The target is a bacterial DUF427 domain-containing protein: MSSPSRIERVEPGPGQESVWDYPRPPRVERSPATVEVRLDGRVIVRTRNAVRVLETSHPPVYYLPIDDVAPGTLVPVEGTTHCEFKGAASYFDVVSGDARIPRGAWTYPSPVRGYEELATRVAIYPSRMDACTVDGEAVQAQEGDFYGGWLTSGIVGPFKGAPGTWGW

The starting antibody Fv, numbered sequentially along each chain: VH: EVQLLESGGGLVQPGGSLRLSCAASGFTFSDHNMNWVRQAPGKGLEWVSSIYKSGSSTYYADSLKGRFTISRDNSKNTLYLQMNSLRAEDTAVYYCARKLGFPRFIWGQGTLVTVSS VL: QSVLTQPPSASGTPGQRVTISCTGTSSKKVSIPFVSWYQQLPGTAPKLLIYGSSSRPSGVPNRFSGSKSGTSASLAISGLRSEDFADYYCGTPDSSLTSVVFGGGTRLEIK

Backbone model:
């Protein structure tokens, strides 16, 4: 039927972005948006100094300055993963009140050239938080849990992560 | 360019008090956690205290035993260290340091505190 | 609180390579991705050389390099110059990320 190489893009309206216009390798760009993350009844991050990582087929991943994270929230854990574009990722448990989210956040402490801004920032999995917002709009997590994309109404797909999207 | 300028050091007798200030410019001060680090003459670096960007949380080295208080005034872009009950072992250059994420410090020039009879 | 151990001194001749180690105690690991290195020239404030165990900030020459192996971090300086005479410190966050532990420092002498 439809093949993975034939993608029916959604036409972006005014103020919208298509993930199919994002580049590969990924691009990092500053975001002026107010970003907020909540866990266990608490705001664990609120910032206007985020960057977005933009990659073809994915909603943006937001990287938030570690200095904007509430103290005591991030607990370093062992283990790394490797991104062919960004380098080695290190992980944290995310702790707030009585909640502890295993490996709920990550960073690139020694990122590959071009991604230097990620070394002072962390990304989180929106699906594992109580809520994430961009300029007050609630974020829906990207399907496939692995990717950590932040889906808002300004972002149009189709998106990688659903069944049948391998290779996108 | 980022600038951190410490002041308020000087000679003080044991048991005395001093208040250090650090004037910050060239960055949005209220976005950054701030630290004091000291260095006794001929010795290594010793972390003293840190303060969250909002001022809501403060942390101290155990060796201070409640004698020092870190604070900040984000409207004046200024970091403070109130030092009480000073001892000879507190003699050091005191550095103001801006934290950039995972311990990436950008340092001021330091101010000398000498505690001596 | 972890102890970070550095050799108290190192030496080399102009043009050579030297390596300075930074090691946590056996019961506590240095958090390798988060080690930073600082150079302190005589009479001056410390200056950041390396962050994230291996990244150089803009303006730091590439003859300064950081690396990691097991529970240790290393600063390597190649092509030694007389101006590299300084004290070198490693730093790492504690496990709560609220404080910083520094190594005892290494005095590098250039012969």
């Amino acid at each position: 039927m439809s093949s993975p190489s034939r993608i029916e893009r959604v036409e972006p309206g005014p103020g919208q972005e298509s993930v199919w216009d994002y580049p590969r390798p990924p691009r990092v760009e500053r975001s002026p948006a107010t970003v907020e993350v909540r866990l266990d009844g608490r705001v664990i991050v609120r910032t206007r100094n985020a960057v977005r990582v933009l990659e073809t087929s994915h909603p943006p991943v937001y990287y938030l300055p570690i200095d904007d994270v509430a103290p005591g929230t991030l607990v370093p854990v062992e283990g790394t993963t490797h991104c062919e574009f960004k380098g080695a990722a290190s992980y944290f448990d995310v702790v707030s009140g009585d909640a502890r989210i295993p490996r709920g956040a990550w960073t690139y402490p020694s990122p590959v050239r071009g991604y230097e801004e990620l070394a002072t920032r962390v990304a989180i999995y929106p699906s594992r938080m109580d809520a994430c917002t961009v300029d007050g709009e609630a974020v829906q997590a990207q399907e496939g849990d692995f990717y950590g994309g932040w889906l808002t109404s300004g972002i149009v797909g189709p998106f990688k992560g659903a069944p049948g999207t391998w290779g996108w | 360019e980022v600038q951190l300028l410490e002041s308020g050091g000087g000679l003080v007798q044991p048991g005395g008090s001093l208040r250090l200030s650090c004037a910050a410019s060239g960055f949005t001060f209220s976005d950054h956690n701030m630290n004091w680090v000291r260095q006794a003459p001929g010795k290594g670096l010793e972390w003293v205290s840190s303060i969250y960007k909002s001022g809501s949380s403060t942390y101290y080295a155990d060796s201070l035993k409640g004698r020092f208080t870190i604070s900040r005034d984000n409207s004046k872009n200024t970091l403070y260290l109130q030092m009480n009950s000073l001892r000879a072992e507190d003699t050091a250059v005191y550095y103001c340091a801006r934290k950039l994420g995972f311990p990436r410090f950008i340092w001021g020039q330091g101010t000398l505190v000498t505690v001596s009879s | 609180q972890s102890v970070l151990t550095q050799p108290p001194s190192a030496s080399g001749t102009p043009g050579q390579r030297v390596t300075i180690s930074c090691t946590g105690t056996s019961s506590k690991k240095v958090s390798i991705p988060f080690v930073s290195w600082y150079q302190q020239l005589p009479g001056t404030a410390p200056k950041l050389l390396i962050y994230g165990s291996s990244s150089r900030p803009s303006g730091v020459p590439n003859r300064f390099s950081g690396s990691k192996s097991g529970t240790s971090a290393s600063l390597a300086i190649s092509g030694l110059r007389s101006e590299d005479f300084a004290d070198y410190y490693c730093g790492t966050p504690d496990s709560s990320l609220t404080s910083v532990v520094f190594g005892g420092g290494t005095r590098l002498e250039i012969k």

All structures and binding outcomes here are computed predictions, and none has been measured.

Problem: Is the antibody predicted to bind better with light G52H?

Solution: No, far worse. In the starting design, our template, light Gly52 in CDR-L2 hydrogen-bonds through its backbone to target Ser110. With histidine there, the antibody cannot be placed reliably on the target. A backbone this close to its partner may leave no room for a ring.

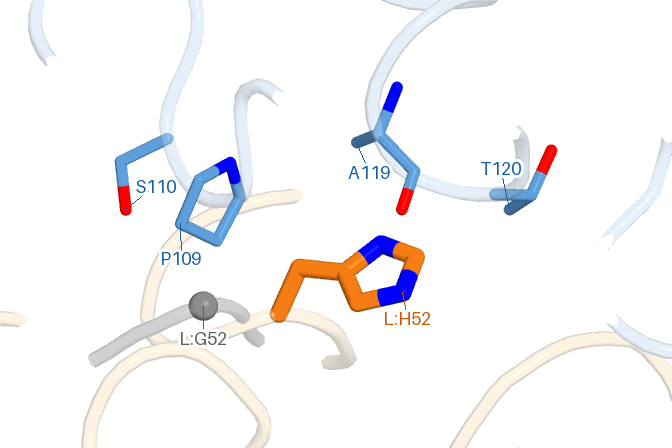
Light G52H near target Pro109, Ser110, Ala119 and Thr120, with the old residue gray, the new one orange and the target's residues blue. The close-ups each come from a single predicted structure, whose polar contacts are dashed; the text counts only contacts that most of the models share.

Problem: What impact do heavy Y59Q and light F34A together have on binding strength?

Solution: Predicted strength drops sharply. Heavy Tyr59 in CDR-H2 rests against target Pro71, while light Phe34 in CDR-L1 covers target Phe92, Thr107 and Pro109. Without these rings, no convincing complex emerges. Lost nonpolar packing is a likely cause, though we cannot divide the blame between the mutations.

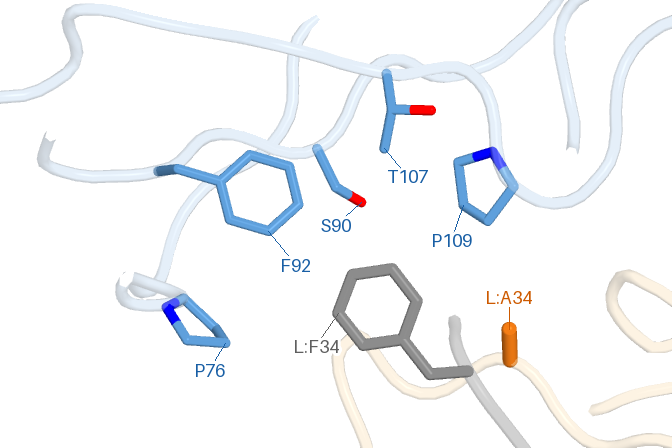
Light F34A with target Pro76, Ser90, Phe92, Thr107 and Pro109.

Problem: How do heavy F102M and light L97Y affect the thermodynamic favourability of binding?

Solution: It is predicted to go down steeply. Heavy Phe102 in CDR-H3 sits against target Ile66, Phe92 and Thr107, and light Leu97 in CDR-L3 against target Leu74, Pro76 and Phe92. The variant has no dependable binding orientation. Swapping a ring for a flexible chain, or leucine for a bulkier ring, could each spoil the fit around target Phe92.

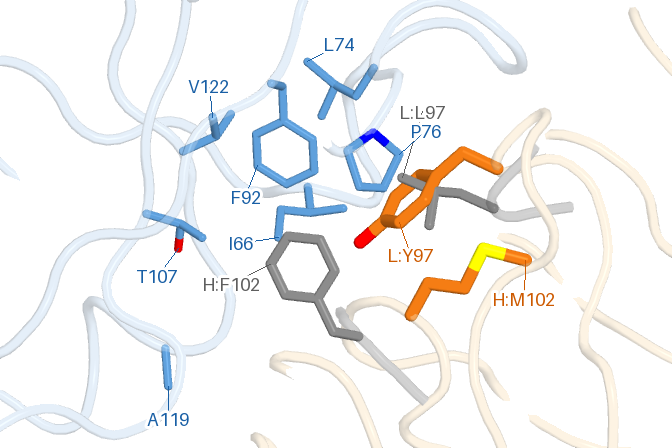
Heavy F102M and light L97Y with target residues including Ile66, Leu74, Pro76, Phe92 and Thr107.

Problem: Is the heavy F102W variant an upgrade or a downgrade?

Solution: A predicted downgrade. Tryptophan keeps phenylalanine's contacts with target Ile66, Phe92 and Thr107 and adds a hydrogen bond to the backbone of target Ala119. The contacts alone do not explain the loss, but the larger ring may fit less comfortably.

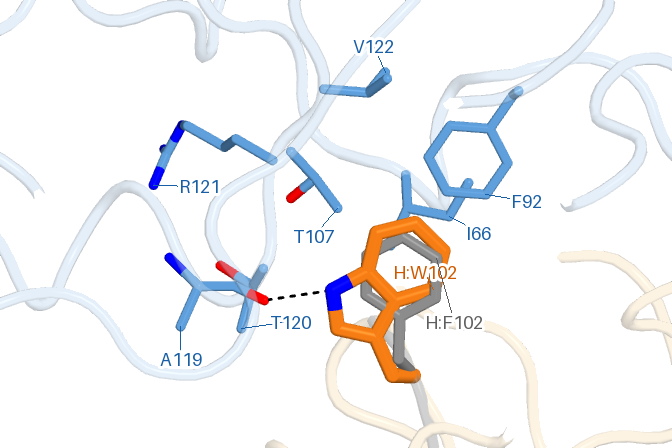
Heavy F102W with target residues including Ile66, Phe92, Thr107 and Ala119.

Problem: How does light S54D compare with the template?

Solution: It is expected to underperform. In CDR-L2, aspartate hydrogen-bonds to target Ser110 just as serine does, and light Ser55 now leans on that residue too. One possible cost is stripping water from a charged group without giving it an oppositely charged partner.

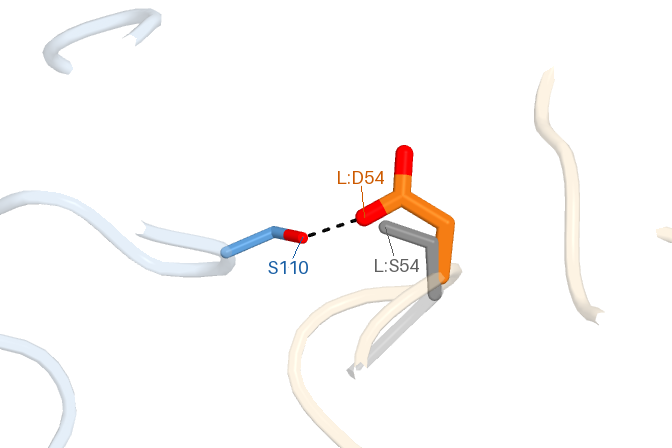
Light S54D beside target Ser110.

Problem: Does heavy R104S make this antibody a better binder?

Solution: No, a much worse one by prediction. Heavy Arg104 in CDR-H3 lies against target Thr120, and with serine the binding arrangement becomes uncertain. So short a side chain may give too little support to the interface or to the loop itself.

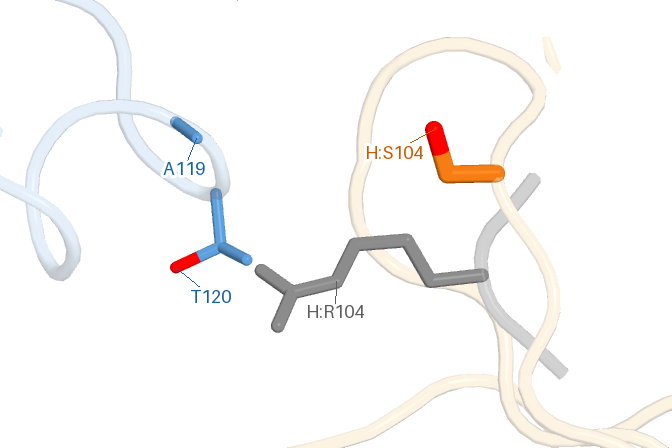
Heavy R104S near target Ala119 and Thr120.

Problem: Does the antibody bind better with heavy G101A?

Solution: No, its predicted binding is far worse. The backbone of heavy Gly101 in CDR-H3 hydrogen-bonds to target Asp67, and adding just a methyl group leaves no trustworthy complex. Space may be tight, or the loop may need backbone angles that only glycine adopts easily.

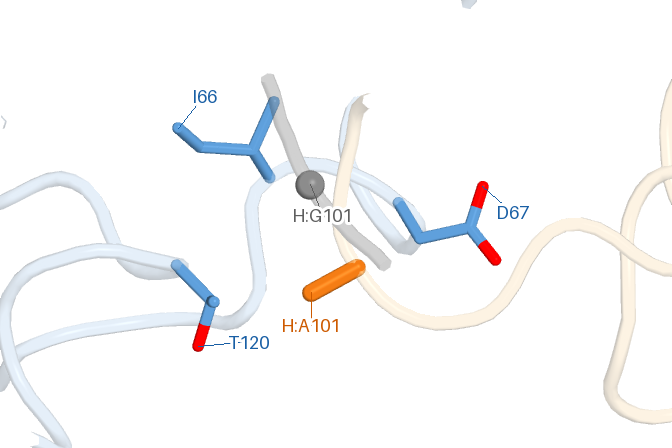
Heavy G101A near target Ile66, Asp67 and Thr120.

Problem: What does light G52P do to binding strength?

Solution: Computed strength decreases greatly. Light Gly52 brings its backbone up to target Ser110, but with proline, as with histidine, the antibody finds no clear placement. Both results suggest that this position needs glycine's small size or flexibility.

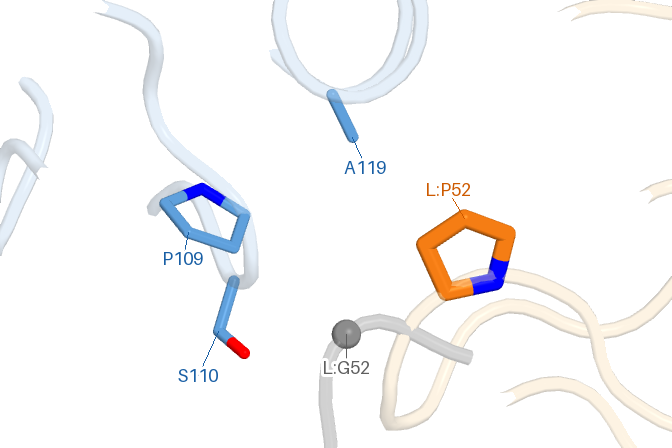
Light G52P near target Pro109, Ser110 and Ala119.

Problem: How does heavy G101P affect the favourability of binding?

Solution: It falls a long way in the prediction, and the complex is again poorly defined. Proline lacks the backbone NH that glycine can offer target Asp67. Alanine has that NH and also fares badly, so crowding or loop shape is the likelier shared explanation.

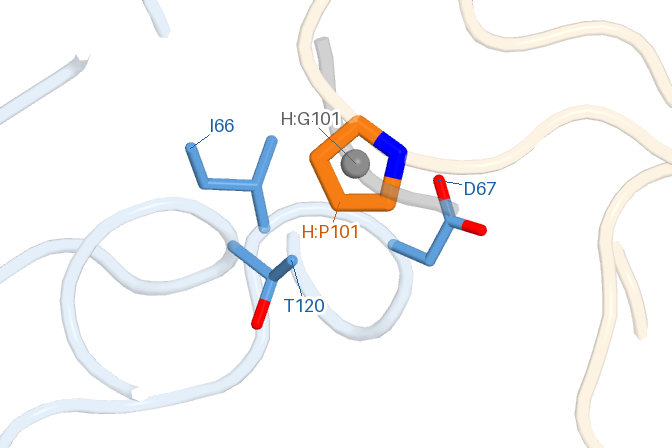
Heavy G101P with target Ile66, Asp67 and Thr120.

Problem: For binding to the target, is heavy P103V an upgrade or a downgrade?

Solution: A predicted upgrade. Neither residue at this CDR-H3 position touches the target consistently, yet contacts shift elsewhere. Heavy Asn33 gains a hydrogen bond to target Asp67, and heavy Tyr52 gains one to that residue's backbone. Meanwhile heavy Gly101 loses its bond to target Asp67, heavy Arg104 eases off target Thr120, and light Tyr51 eases off target Ala119. Removing proline's constraint may let the loop settle differently. This variant becomes the template.

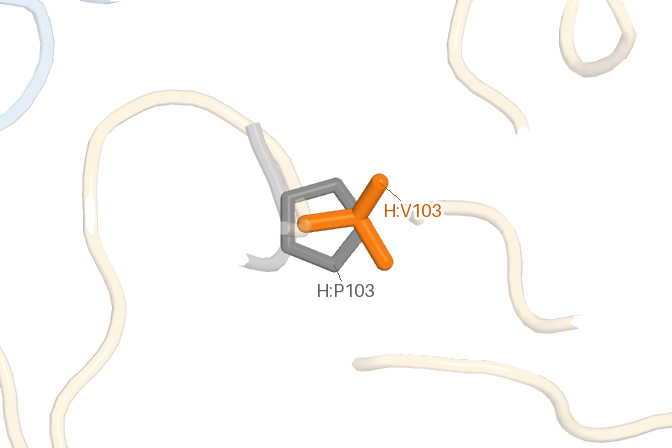
Heavy P103V, with no target residue close enough to be drawn.

Problem: How does light S95G measure up against the new template?

Solution: It is expected to roughly match it. Serine and glycine at this CDR-L3 position both only brush target Leu74, Val75 and Pro76, so the hydroxyl seems to contribute little. The template keeps its serine.

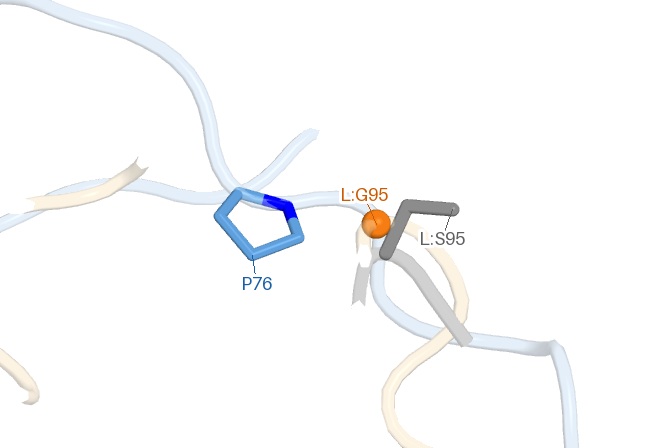
Light S95G near target Pro76.

Problem: Does light S54Q make this a better binder?

Solution: Yes, the prediction says it does. Glutamine gives up serine's hydrogen bond and merely grazes target Ser110, while light Phe34 gains packing against target Ser90. Since aspartate keeps the hydrogen bond and does worse on the earlier template, that bond seems not to decide the outcome. A neutral side chain that lets nearby packing adjust may matter more. The template takes on this mutation.

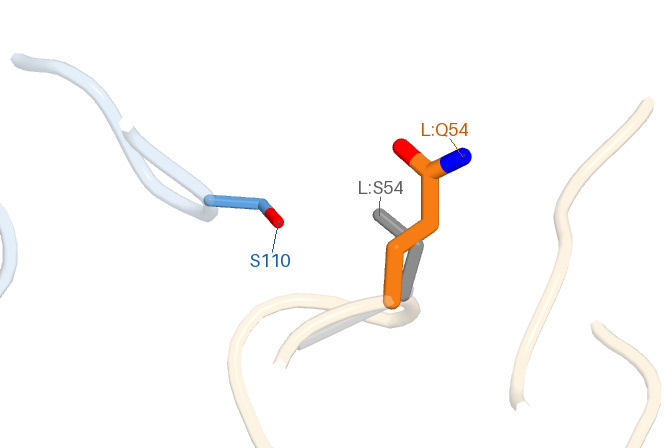
Light S54Q beside target Ser110.

Problem: Does the antibody bind better with light S96T?

Solution: No, predicted binding is about the same. Both side chains at this CDR-L3 position make only glancing contact with target Gly72 and Leu74, so the extra methyl probably has little to press against. The template is unchanged.

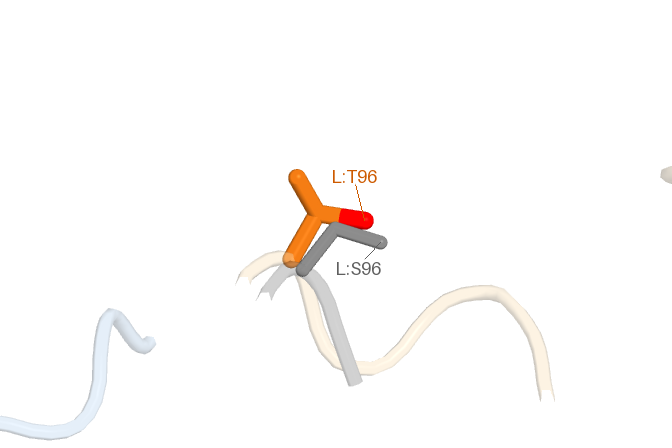
Light S96T, with no target residue near enough to be shown.

Problem: What impact do heavy R104Q and light I32L together have on binding strength?

Solution: Predicted strength increases. Heavy Arg104 now only skims target Ala119 and Thr120, as does glutamine, and light position 32 in CDR-L1 makes no lasting target contact with either residue. Elsewhere, heavy Asp31 regains the starting design's hydrogen bond to target Asn49, and heavy Lys99 loses its salt bridge with target Asp67.

These shifts do not clearly explain the gain, and neither mutation can be credited alone. Glutamine may preserve support that serine cannot at heavy position 104, though the templates differ too. Both mutations join the template.

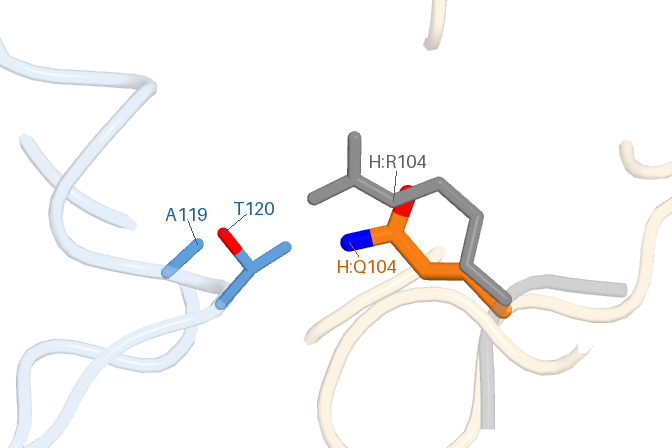
Heavy R104Q near target Ala119 and Thr120.

Problem: How does light S95A affect the favourability of binding?

Solution: It is essentially unaffected in the prediction. Alanine, like serine, stays on the fringe of target Leu74, Val75 and Pro76. Along with the glycine result, this suggests that small residues are interchangeable here. The template stays as it is.

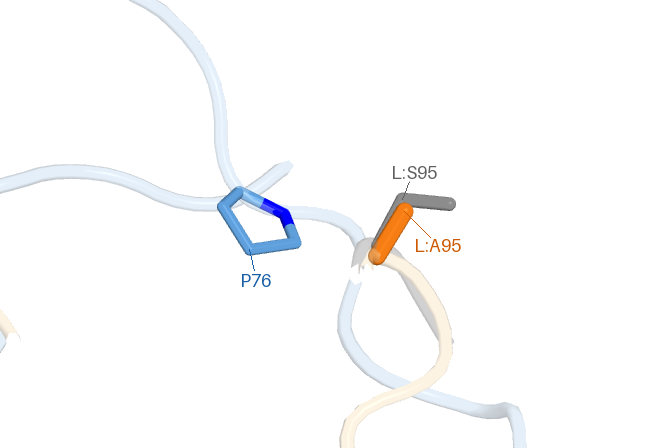
Light S95A beside target Pro76.

The best design carries heavy P103V and R104Q with light I32L and S54Q. It is predicted to bind far better than the starting design, and its interface is modelled with confidence.

Its sequence is: VH: EVQLLESGGGLVQPGGSLRLSCAASGFTFSDHNMNWVRQAPGKGLEWVSSIYKSGSSTYYADSLKGRFTISRDNSKNTLYLQMNSLRAEDTAVYYCARKLGFVQFIWGQGTLVTVSS VL: QSVLTQPPSASGTPGQRVTISCTGTSSKKVSLPFVSWYQQLPGTAPKLLIYGSQSRPSGVPNRFSGSKSGTSASLAISGLRSEDFADYYCGTPDSSLTSVVFGGGTRLEIK

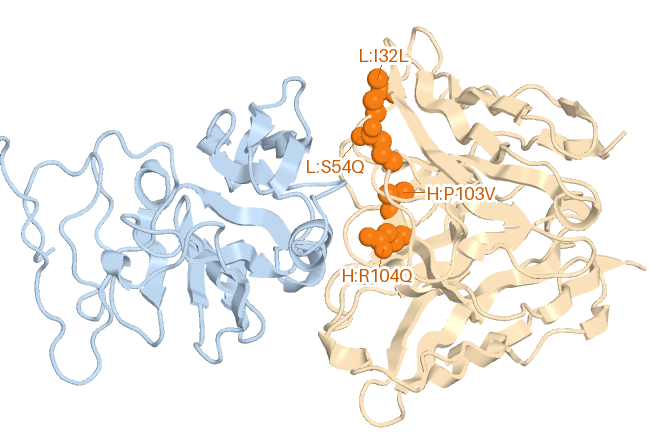
The final complex, with the target pale blue, the antibody pale orange and the side chains that differ from the start as orange spheres.

For this target, the predictions favor a close nonpolar fit around its Phe92, supplied by heavy Phe102, light Phe34 and light Leu97. That packing extends to target Pro109 through light Pro33, to target Ala119 through light Tyr51, and to target Pro71 through heavy Tyr52 and Tyr59. The polar contacts pair heavy Asn33 with target Asp67, heavy Lys53 with the negatively charged target Asp68, heavy Asp31 with target Asn49, and light Ser55 with target Ser110.

The predictions also favor glycine at heavy 101 and light 52, valine over proline at heavy 103, and neutral glutamine at light 54. Glutamine at heavy 104 does well alongside leucine at light 32, while light 95 and 96 tolerate the small swaps tried. They disfavor tryptophan at heavy 102, aspartate at light 54, serine at heavy 104, and the paired replacements of the main packing residues. The predicted gains all come from positions that end up with little or no target contact, with the nonpolar core left in place.